# Changing a minibinder against an MD-2-related lipid-recognition protein

The target was an MD-2-related lipid-recognition domain-containing protein from the melanogaster group, or possibly one domain of it.

Target sequence: MGAITKGLVLFLALFFVSDQYQINASKFKFTNFVCDSVNPSWIEVHQCRLKAIRRDKTILNFNGSLLQTARKGRLHGEMFKKASGWKPWLYNVTVDACRFVRKPYVPVAILVFNMFKDNSNFNHPCPYSGPVYVMGVHVFPETIPVPLPSGEYLILIKWYVASYRNLSSELIISTGIYFSFDE

Starting binder sequence: QQLKRLKQMLKGIKIIKNDYKDYKDNDDDDDDDDGDDDEEEEEDDEEFQEILAEFLGIMIKILQQ

Predicted structure:
Amino acid sequence: MGAITKGLVLFLALFFVSDQYQINASKFKFTNFVCDSVNPSWIEVHQCRLKAIRRDKTILNFNGSLLQTARKGRLHGEMFKKASGWKPWLYNVTVDACRFVRKPYVPVAILVFNMFKDNSNFNHPCPYSGPVYVMGVHVFPETIPVPLPSGEYLILIKWYVASYRNLSSELIISTGIYFSFDE
Amino acid sequence: QQLKRLKQMLKGIKIIKNDYKDYKDNDDDDDDDDGDDDEEEEEDDEEFQEILAEFLGIMIKILQQ
């Protein structure tokens, strides 16, 4: 058995193992969704829940109302991966919300927002007031544009707003999105 | 598995590039102003390169996990 034939057999065996591993499709599932309205004079939460449509499909629904007009917004997003507790994992970003919707500039925020922006009514320029919602969000694992390791994750976003640009922003709501991913 | 990760990286780059391109096209229509073209193009190119570099840095950190 020549050296070329042995290399071909090994090469095919490696492909065969790779194909078997690829057959196990990735899975994404929301596991919890929590909203903490820290300042009820700013925002009223009408709905913050997951809904199981079927065994492999859970959708995320948020429905709220801004009770004041937000002309300035800042997001602090942090990601955690579960180990011996929730440990910070790679991302800790601050985003100027009004700048971002005008011209996106933070890659992680671009990718996350693209997963739900079409399900929302907050993809327009500032200011914001009244109804704010994102309804029926489902994430197909093949659309995830980063190579997530298998695990349990939390994305925590703190939302800060102000009525006028010269005022200090206030935290009005904290949103936690929990999900599991199996590659 | 390496091919799947490469495809995911390329998808992320495409999303970022498409968002950047769409915003630039709309901005040209709104302003109708000659001064914006040179400054915006120079600023957009530098800003896009920074966005892309940050994304690639994130991808490298994930792959090192």
């Amino acid at each position: 058995m020549g050296a070329i034939t042995k290399g071909l057999v090994l090469f095919l065996a490696l492909f065969f193992v790779s194909d078997q591993y690829q057959i196990n499709a990735s899975k994404f599932k929301f596991t919890n969704f929590v909203c903490d309205s820290v300042n009820p004079s700013w925002i009223e939460v009408h709905q913050c829940r997951l809904k199981a449509i079927r065994r492999d499909k859970t959708i995320l629904n948020f429905n709220g109302s801004l009770l004041q007009t937000a002309r300035k917004g800042r997001l602090h997003g942090e990601m955690f991966k579960k180990a011996s507790g929730w440990k910070p994992w790679l991302y800790n970003v601050t985003v100027d919300a009004c700048r971002f919707v005008r011209k996106p500039y933070v890659p992680v925020a671009i990718l996350v927002f693209n997963m739900f922006k079409d399900n929302s009514n907050f993809n327009h320029p500032c200011p914001y007031s009244g109804p704010v919602y994102v309804m029926g969000v489902h994430v197909f694992p093949e659309t995830i544009p980063v190579p997530l390791p298998s695990g349990e994750y939390l994305i925590l976003i703190k939302w800060y707003v102000a009525s006028y640009r010269n005022l200090s922003s206030e935290l009005i709501i904290s949103t936690g999105i929990y999900f599991s991913f199996d590659e | 598995q390496q091919l799947k990760r490469l495809k995911q990286m390329l998808k992320g780059i495409k999303i970022i590039k498409n968002d950047y391109k769409d915003y630039k096209d709309n901005d040209d229509d709104d302003d109708d102003d000659d001064g914006d073209d040179d400054e915006e193009e120079e600023e957009d190119d530098e800003e896009f390169q920074e966005i892309l570099a940050e994304f690639l840095g994130i991808m490298i950190k994930i792959l090192q996990q």

Every structure, and the effect of every change, was computed rather than measured.

## Step 1: Y to G at position 23

Against the starting design, the first parent, this change was predicted to weaken binding. Binder Y23, in helix 1, had rested against target R102 and K103 and hydrogen-bonded to the R102 backbone. The glycine variant could not be placed reliably on the target. Losing the ring probably mattered, though glycine can also destabilize a helix.

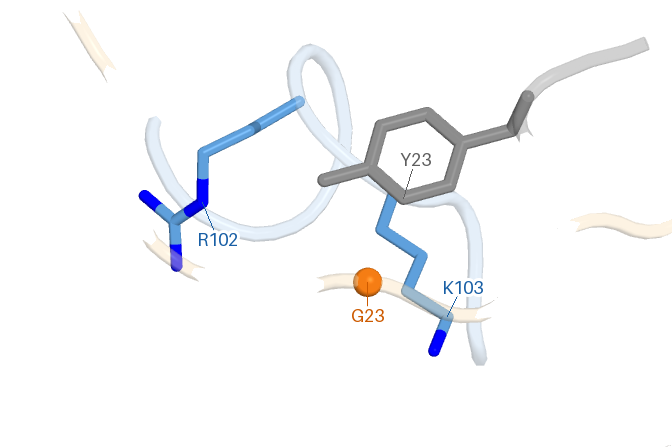
Y to G at position 23, overlaid on the parent's pose near target R102 and K103, with the old side chain gray, the new residue orange and target residues blue. The close-ups each come from a single predicted structure, whose polar contacts are dashed; some don't hold up in repeat predictions, and the text doesn't count them.

## Step 2: M to E at position 59

With this change in helix 3, predicted affinity fell. Binder M59 had lain against target V146 and P147, and the variant had no dependable binding pose. Those nonpolar residues probably offered a carboxylate nothing in return for the water it would shed.

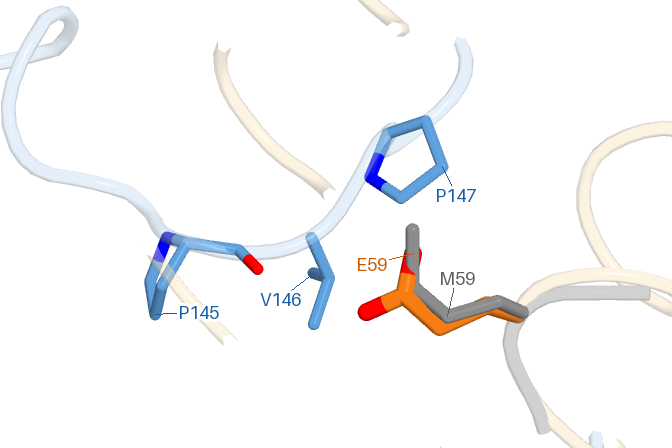
M to E at position 59, beside target P145, V146 and P147.

## Step 3: Y to P at position 23 and E to Q at position 47

This variant was modelled as a poorer binder, with an uncertain placement. In the parent, binder Y23 and E47 both engaged target K103, the latter through a salt bridge from helix 3. Proline can disrupt a helix and glutamine lacks the charge, so either change could have contributed.

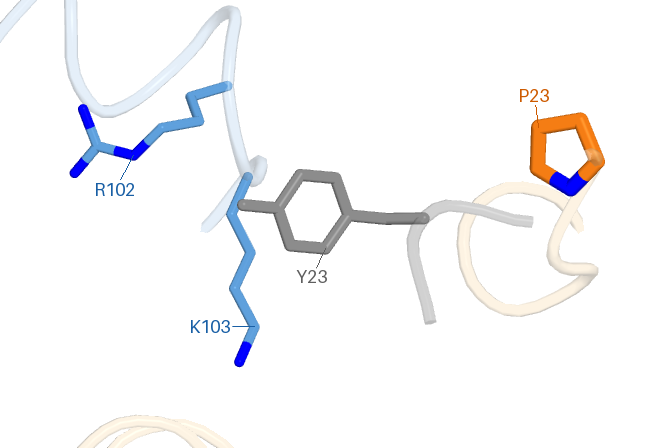
Y to P at position 23, overlaid on the parent's pose near target R102 and K103.

## Step 4: D to S at position 19

Carrying this change, the predicted complex appeared far more stable, and the variant became the parent. Binder D19, in helix 1, had formed a salt bridge with target K117 while pressing on I110. Serine only grazed target P104, I110 and K117. Removing a charge from beside a hydrophobic side chain may have been worth more than the salt bridge.

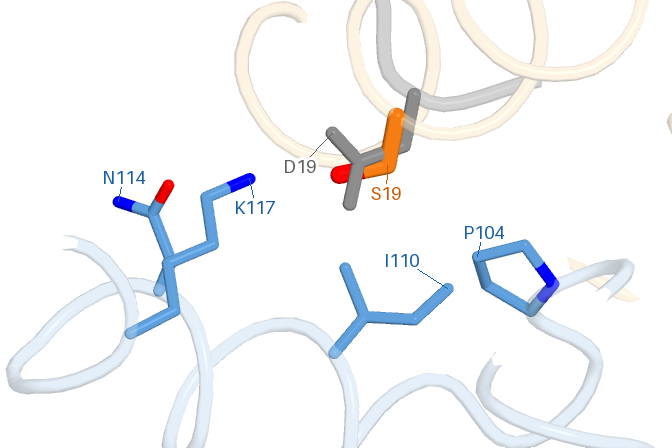
D to S at position 19, among target P104, I110, N114 and K117.

## Step 5: S to T at position 19 and D to E at position 44

This variant's predicted grip was looser than the parent's. Binder T19 sat against target P104 and I110 and hydrogen-bonded to N114, but binder I58 and I62 lost contact with target V108 and V146, respectively. Position 44, in helix 2, had no lasting target contact in either form. The branched threonine may have shifted the binder, although its effect was not isolated.

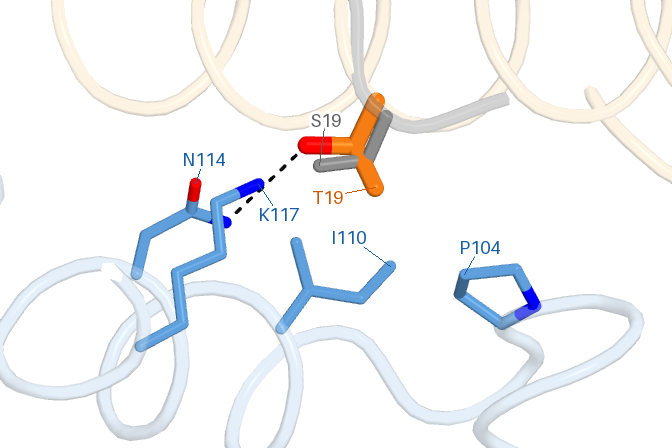
S to T at position 19, among target P104, I110, N114 and K117.

## Step 6: E to H at position 47

Once histidine was introduced, the modelled interaction weakened sharply. Binder H47 touched target K103 and Y105 and hydrogen-bonded to the P104 backbone, but glutamate's salt bridge to K103 was gone. Binder I16 and Y20 also lost contact with target I110 and K103, respectively. Binder D44 paired with that lysine instead, so the location of the negative charge seemed to matter.

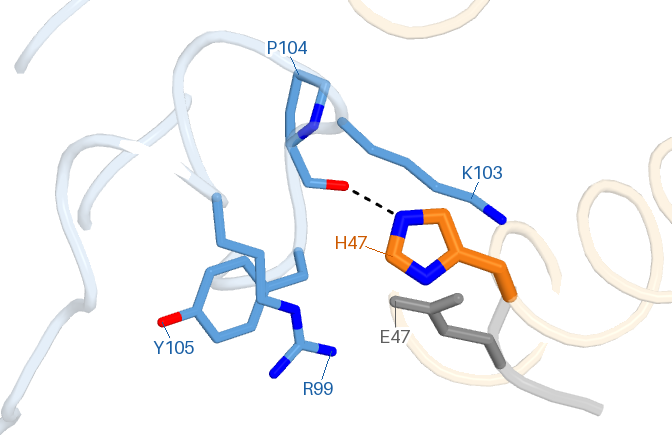
E to H at position 47, near target R99, K103, P104 and Y105.

## Step 7: Q to R at position 8

Compared with the parent, this variant had stronger predicted binding and replaced it. Binder Q8, in helix 1, had touched target P145 and P147 and hydrogen-bonded to the V146 backbone. Arginine lay along target V146 and P147 and hydrogen-bonded to S26 and the backbones of P141 and I144. Its reach and multiple donors plausibly suited the exposed carbonyls there. Binder Q1, K4 and M9 also gained contacts with target E183, N24 and P147, respectively.

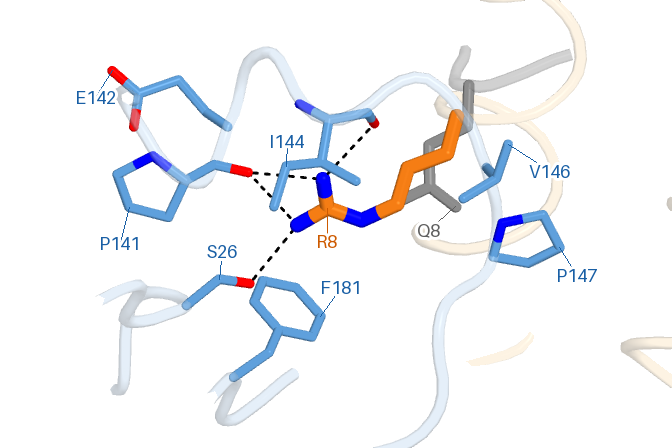
Q to R at position 8, with target residues including S26, P141, I144, V146 and P147.

## Step 8: R to M at position 8 and G to A at position 12

With this pair, computed affinity dropped. Binder M8 kept contact with target P147 but made none of arginine's hydrogen bonds. One helical turn along, binder A12 settled against target L111 and P145, which glycine had only brushed. The lost hydrogen bonds were a likely cause, but alanine's share remained unknown.

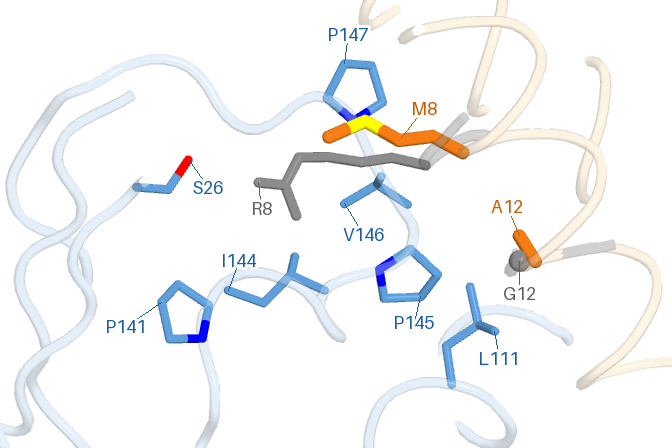
R to M at position 8 and G to A at position 12, near target S26, L111, P141, I144, P145 and P147.

## Step 9: I to H at position 15 and Q to W at position 65

This variant behaved as a much poorer binder in the prediction. In helix 1, binder H15 kept isoleucine's contacts with target L111 and P145 but lost N114. At the binder's C-terminus, W65 still touched target W89, without glutamine's hydrogen bond. A polar ring on a nonpolar patch, the missing bond, or both could have been responsible.

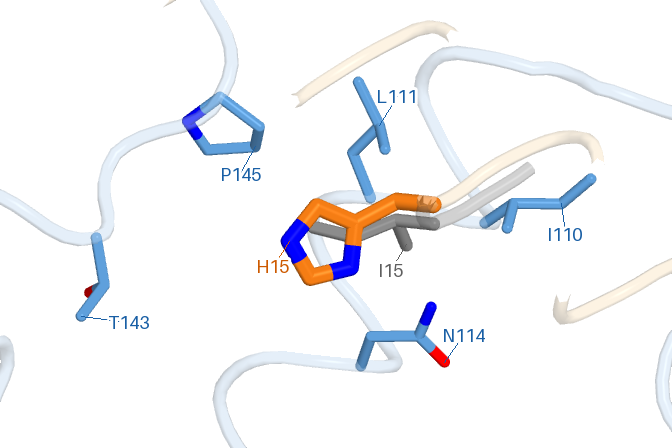
I to H at position 15, near target I110, L111, N114, T143 and P145.

## Step 10: F to I at position 55

With isoleucine at this helix 3 position, the modelled complex appeared far less stable. Both side chains touched target P107 and L111, so the contacts did not explain the result. Perhaps the broad aromatic ring filled space that a smaller, branched residue could not.

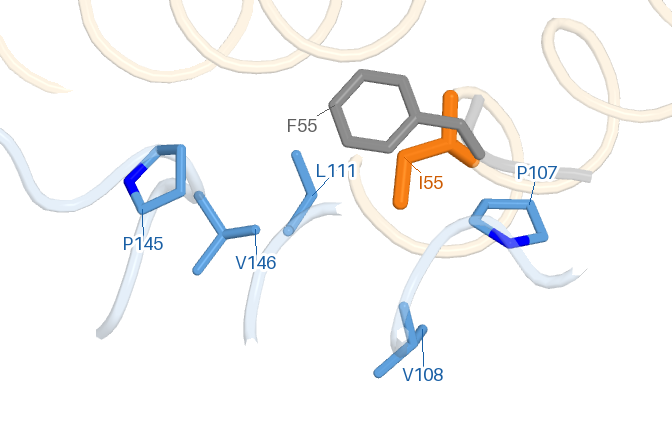
F to I at position 55, facing target P107, V108, L111, P145 and V146.

## Step 11: I to M at position 16

The methionine variant's computed hold was looser than before. Binder M16, in helix 1, kept isoleucine's contacts with target P107 and L111 and added I110. However, binder I51 came away from target Y105 and P107, suggesting that the longer side chain disturbed the seating of helix 3.

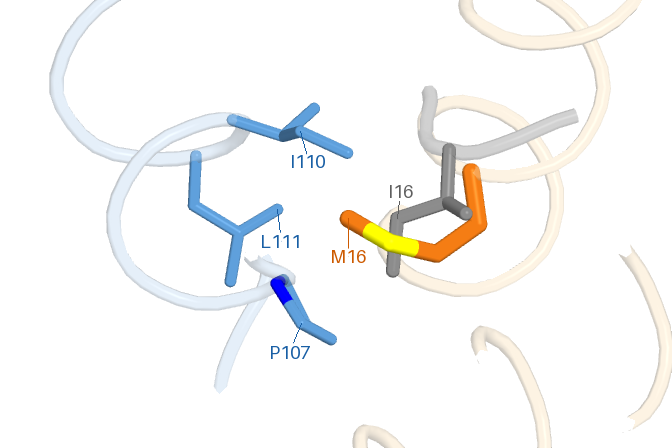
I to M at position 16, beside target P107, I110 and L111.

## Step 12: R to W at position 5

Once tryptophan entered helix 1, the predicted interaction weakened. Binder W5 still touched target P147 but could not form arginine's salt bridge to E183. Binder R8 took over that bridge and lost its own contact with target P147. Since E183 still had a partner, crowding by the bulky ring was a plausible explanation.

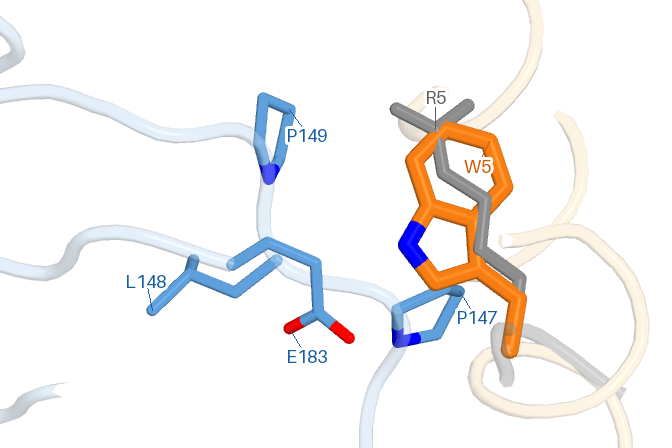
R to W at position 5, near target P147, L148, P149 and E183.

## Step 13: R to F at position 8

Relative to the parent, predicted binding was weaker. Binder F8 covered target P145, V146 and P147 but gave up the hydrogen bonds to S26, P141 and I144. Binder K11 gained bonds to the target's E142 and I144 backbones, while binder Q1, K4 and R5 lost contacts. As in step 8, nonpolar contact seemed a poor substitute for arginine's polar network.

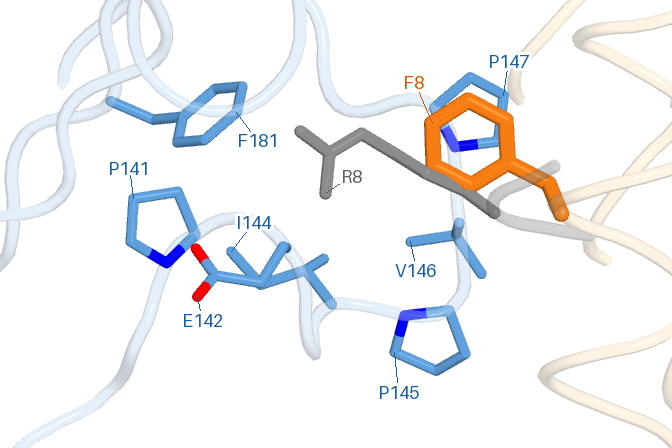
R to F at position 8, with target residues including P141, E142 and I144 through P147.

## Step 14: I to R at position 16 and K to M at position 61

With these changes, predicted affinity fell steeply, and no trustworthy pose emerged. Binder I16 had sat against target P107 and L111, probably an unwelcoming place for a charge. Binder K61, in helix 3, had hydrogen-bonded to target Y91, a bond methionine was unlikely to replace. The two effects could not be separated.

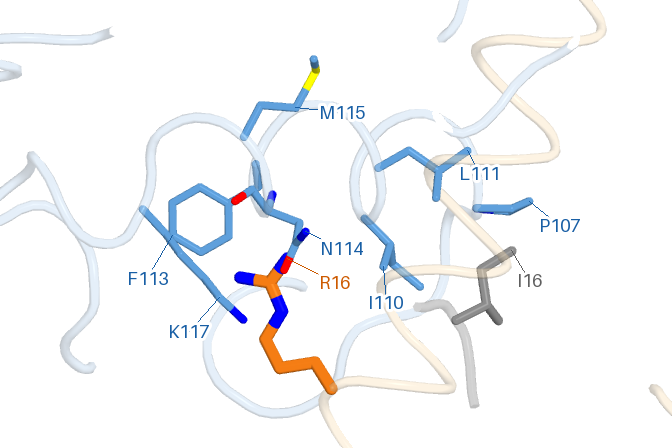
I to R at position 16, overlaid on the parent's pose near target residues including P107, I110 and L111.

## Step 15: G to E at position 12 and I to Q at position 15

This variant was predicted to be a badly compromised binder, and its position on the target was unresolved. Binder G12 and I15 had both faced target L111 and P145. Glutamate added bulk and charge while glutamine replaced a hydrophobic side chain, so both probably suited that nonpolar surface poorly.

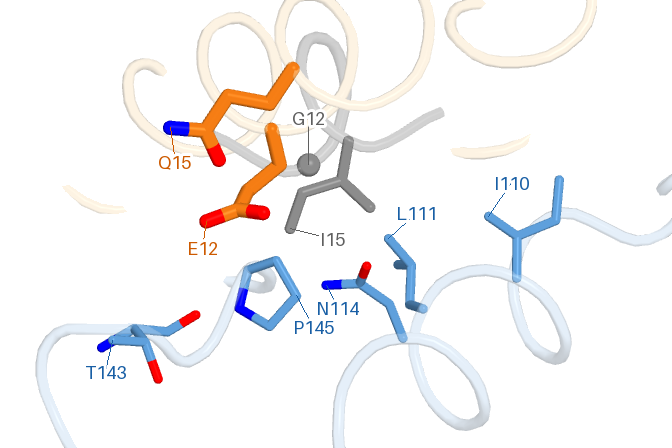
G to E at position 12 and I to Q at position 15, near target I110, L111, N114, T143 and P145.

## Step 16: I to A at position 15 and I to V at position 62

Carrying both smaller residues, the computed complex appeared less stable than the parent's. Binder A15 only skimmed target I110, L111 and N114, and no longer reached P145. In helix 3, binder V62 retained isoleucine's contacts with target W89, L90 and P147. That pointed toward position 15, without clearing the valine.

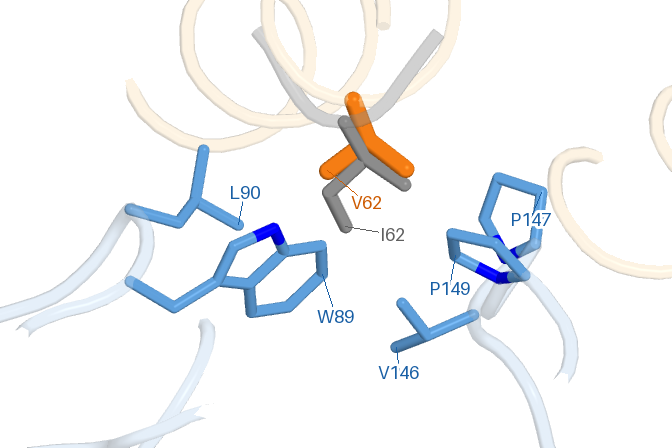
I to V at position 62, among target W89, L90, V146, P147 and P149.

## Step 17: R to K at position 5 and K to R at position 7

This variant's predicted grip was tighter, and both helix 1 changes were kept. Binder K5 stayed against target P147, while the salt bridge to target E183 passed from binder position 5 to R8, and binder Q1 lost its hydrogen bond to that glutamate. Neither residue at position 7 made a persistent target contact. The rearranged pairing may have helped, but neither change was tested alone.

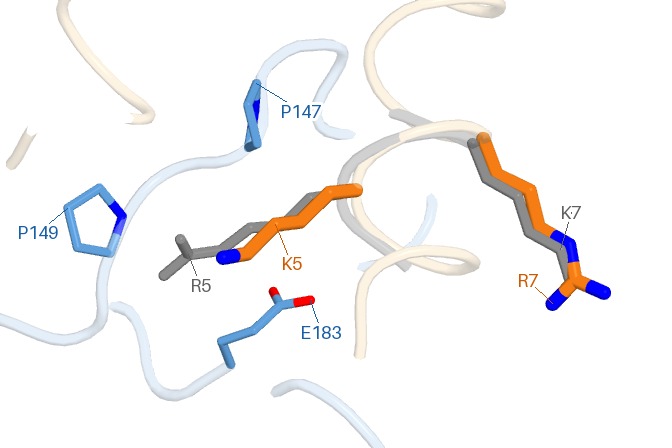
R to K at position 5 and K to R at position 7, with target P147, P149 and E183.

## The final design and what the target favored

The step 17 variant was the best overall, with a confidently modelled interface and far stronger predicted binding than the start. It carried R to K at position 5, K to R at position 7, Q to R at position 8 and D to S at position 19.

Final binder sequence: QQLKKLRRMLKGIKIIKNSYKDYKDNDDDDDDDDGDDDEEEEEDDEEFQEILAEFLGIMIKILQQ

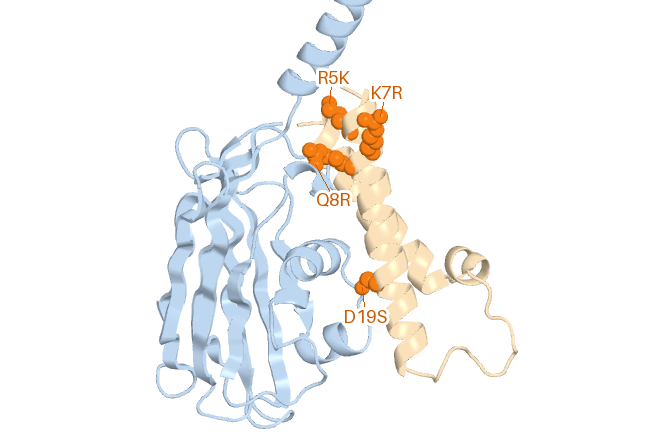
The final complex, with the target pale blue, the binder pale orange and side chains that differ from the start as orange spheres.

The predictions favored a hydrophobic center, with binder I15, I16 and aromatic F55 covering the patch formed by target P107, L111 and P145, and binder M59 and I62 against target V146 and P147. Around it, they favored arginine at position 8 to reach the target's backbone, S26 and E183, and tyrosine at 23 and glutamate at 47 to engage target K103. Small, neutral serine did best at 19, and lysine at 5 did well together with arginine at 7.

They argued against putting charged or polar residues into that center, reshaping its side chains, replacing binder R8 with a nonpolar residue, or placing a bulky ring at position 5. Extra local contact was no guarantee of better predicted binding, particularly when contacts elsewhere were lost.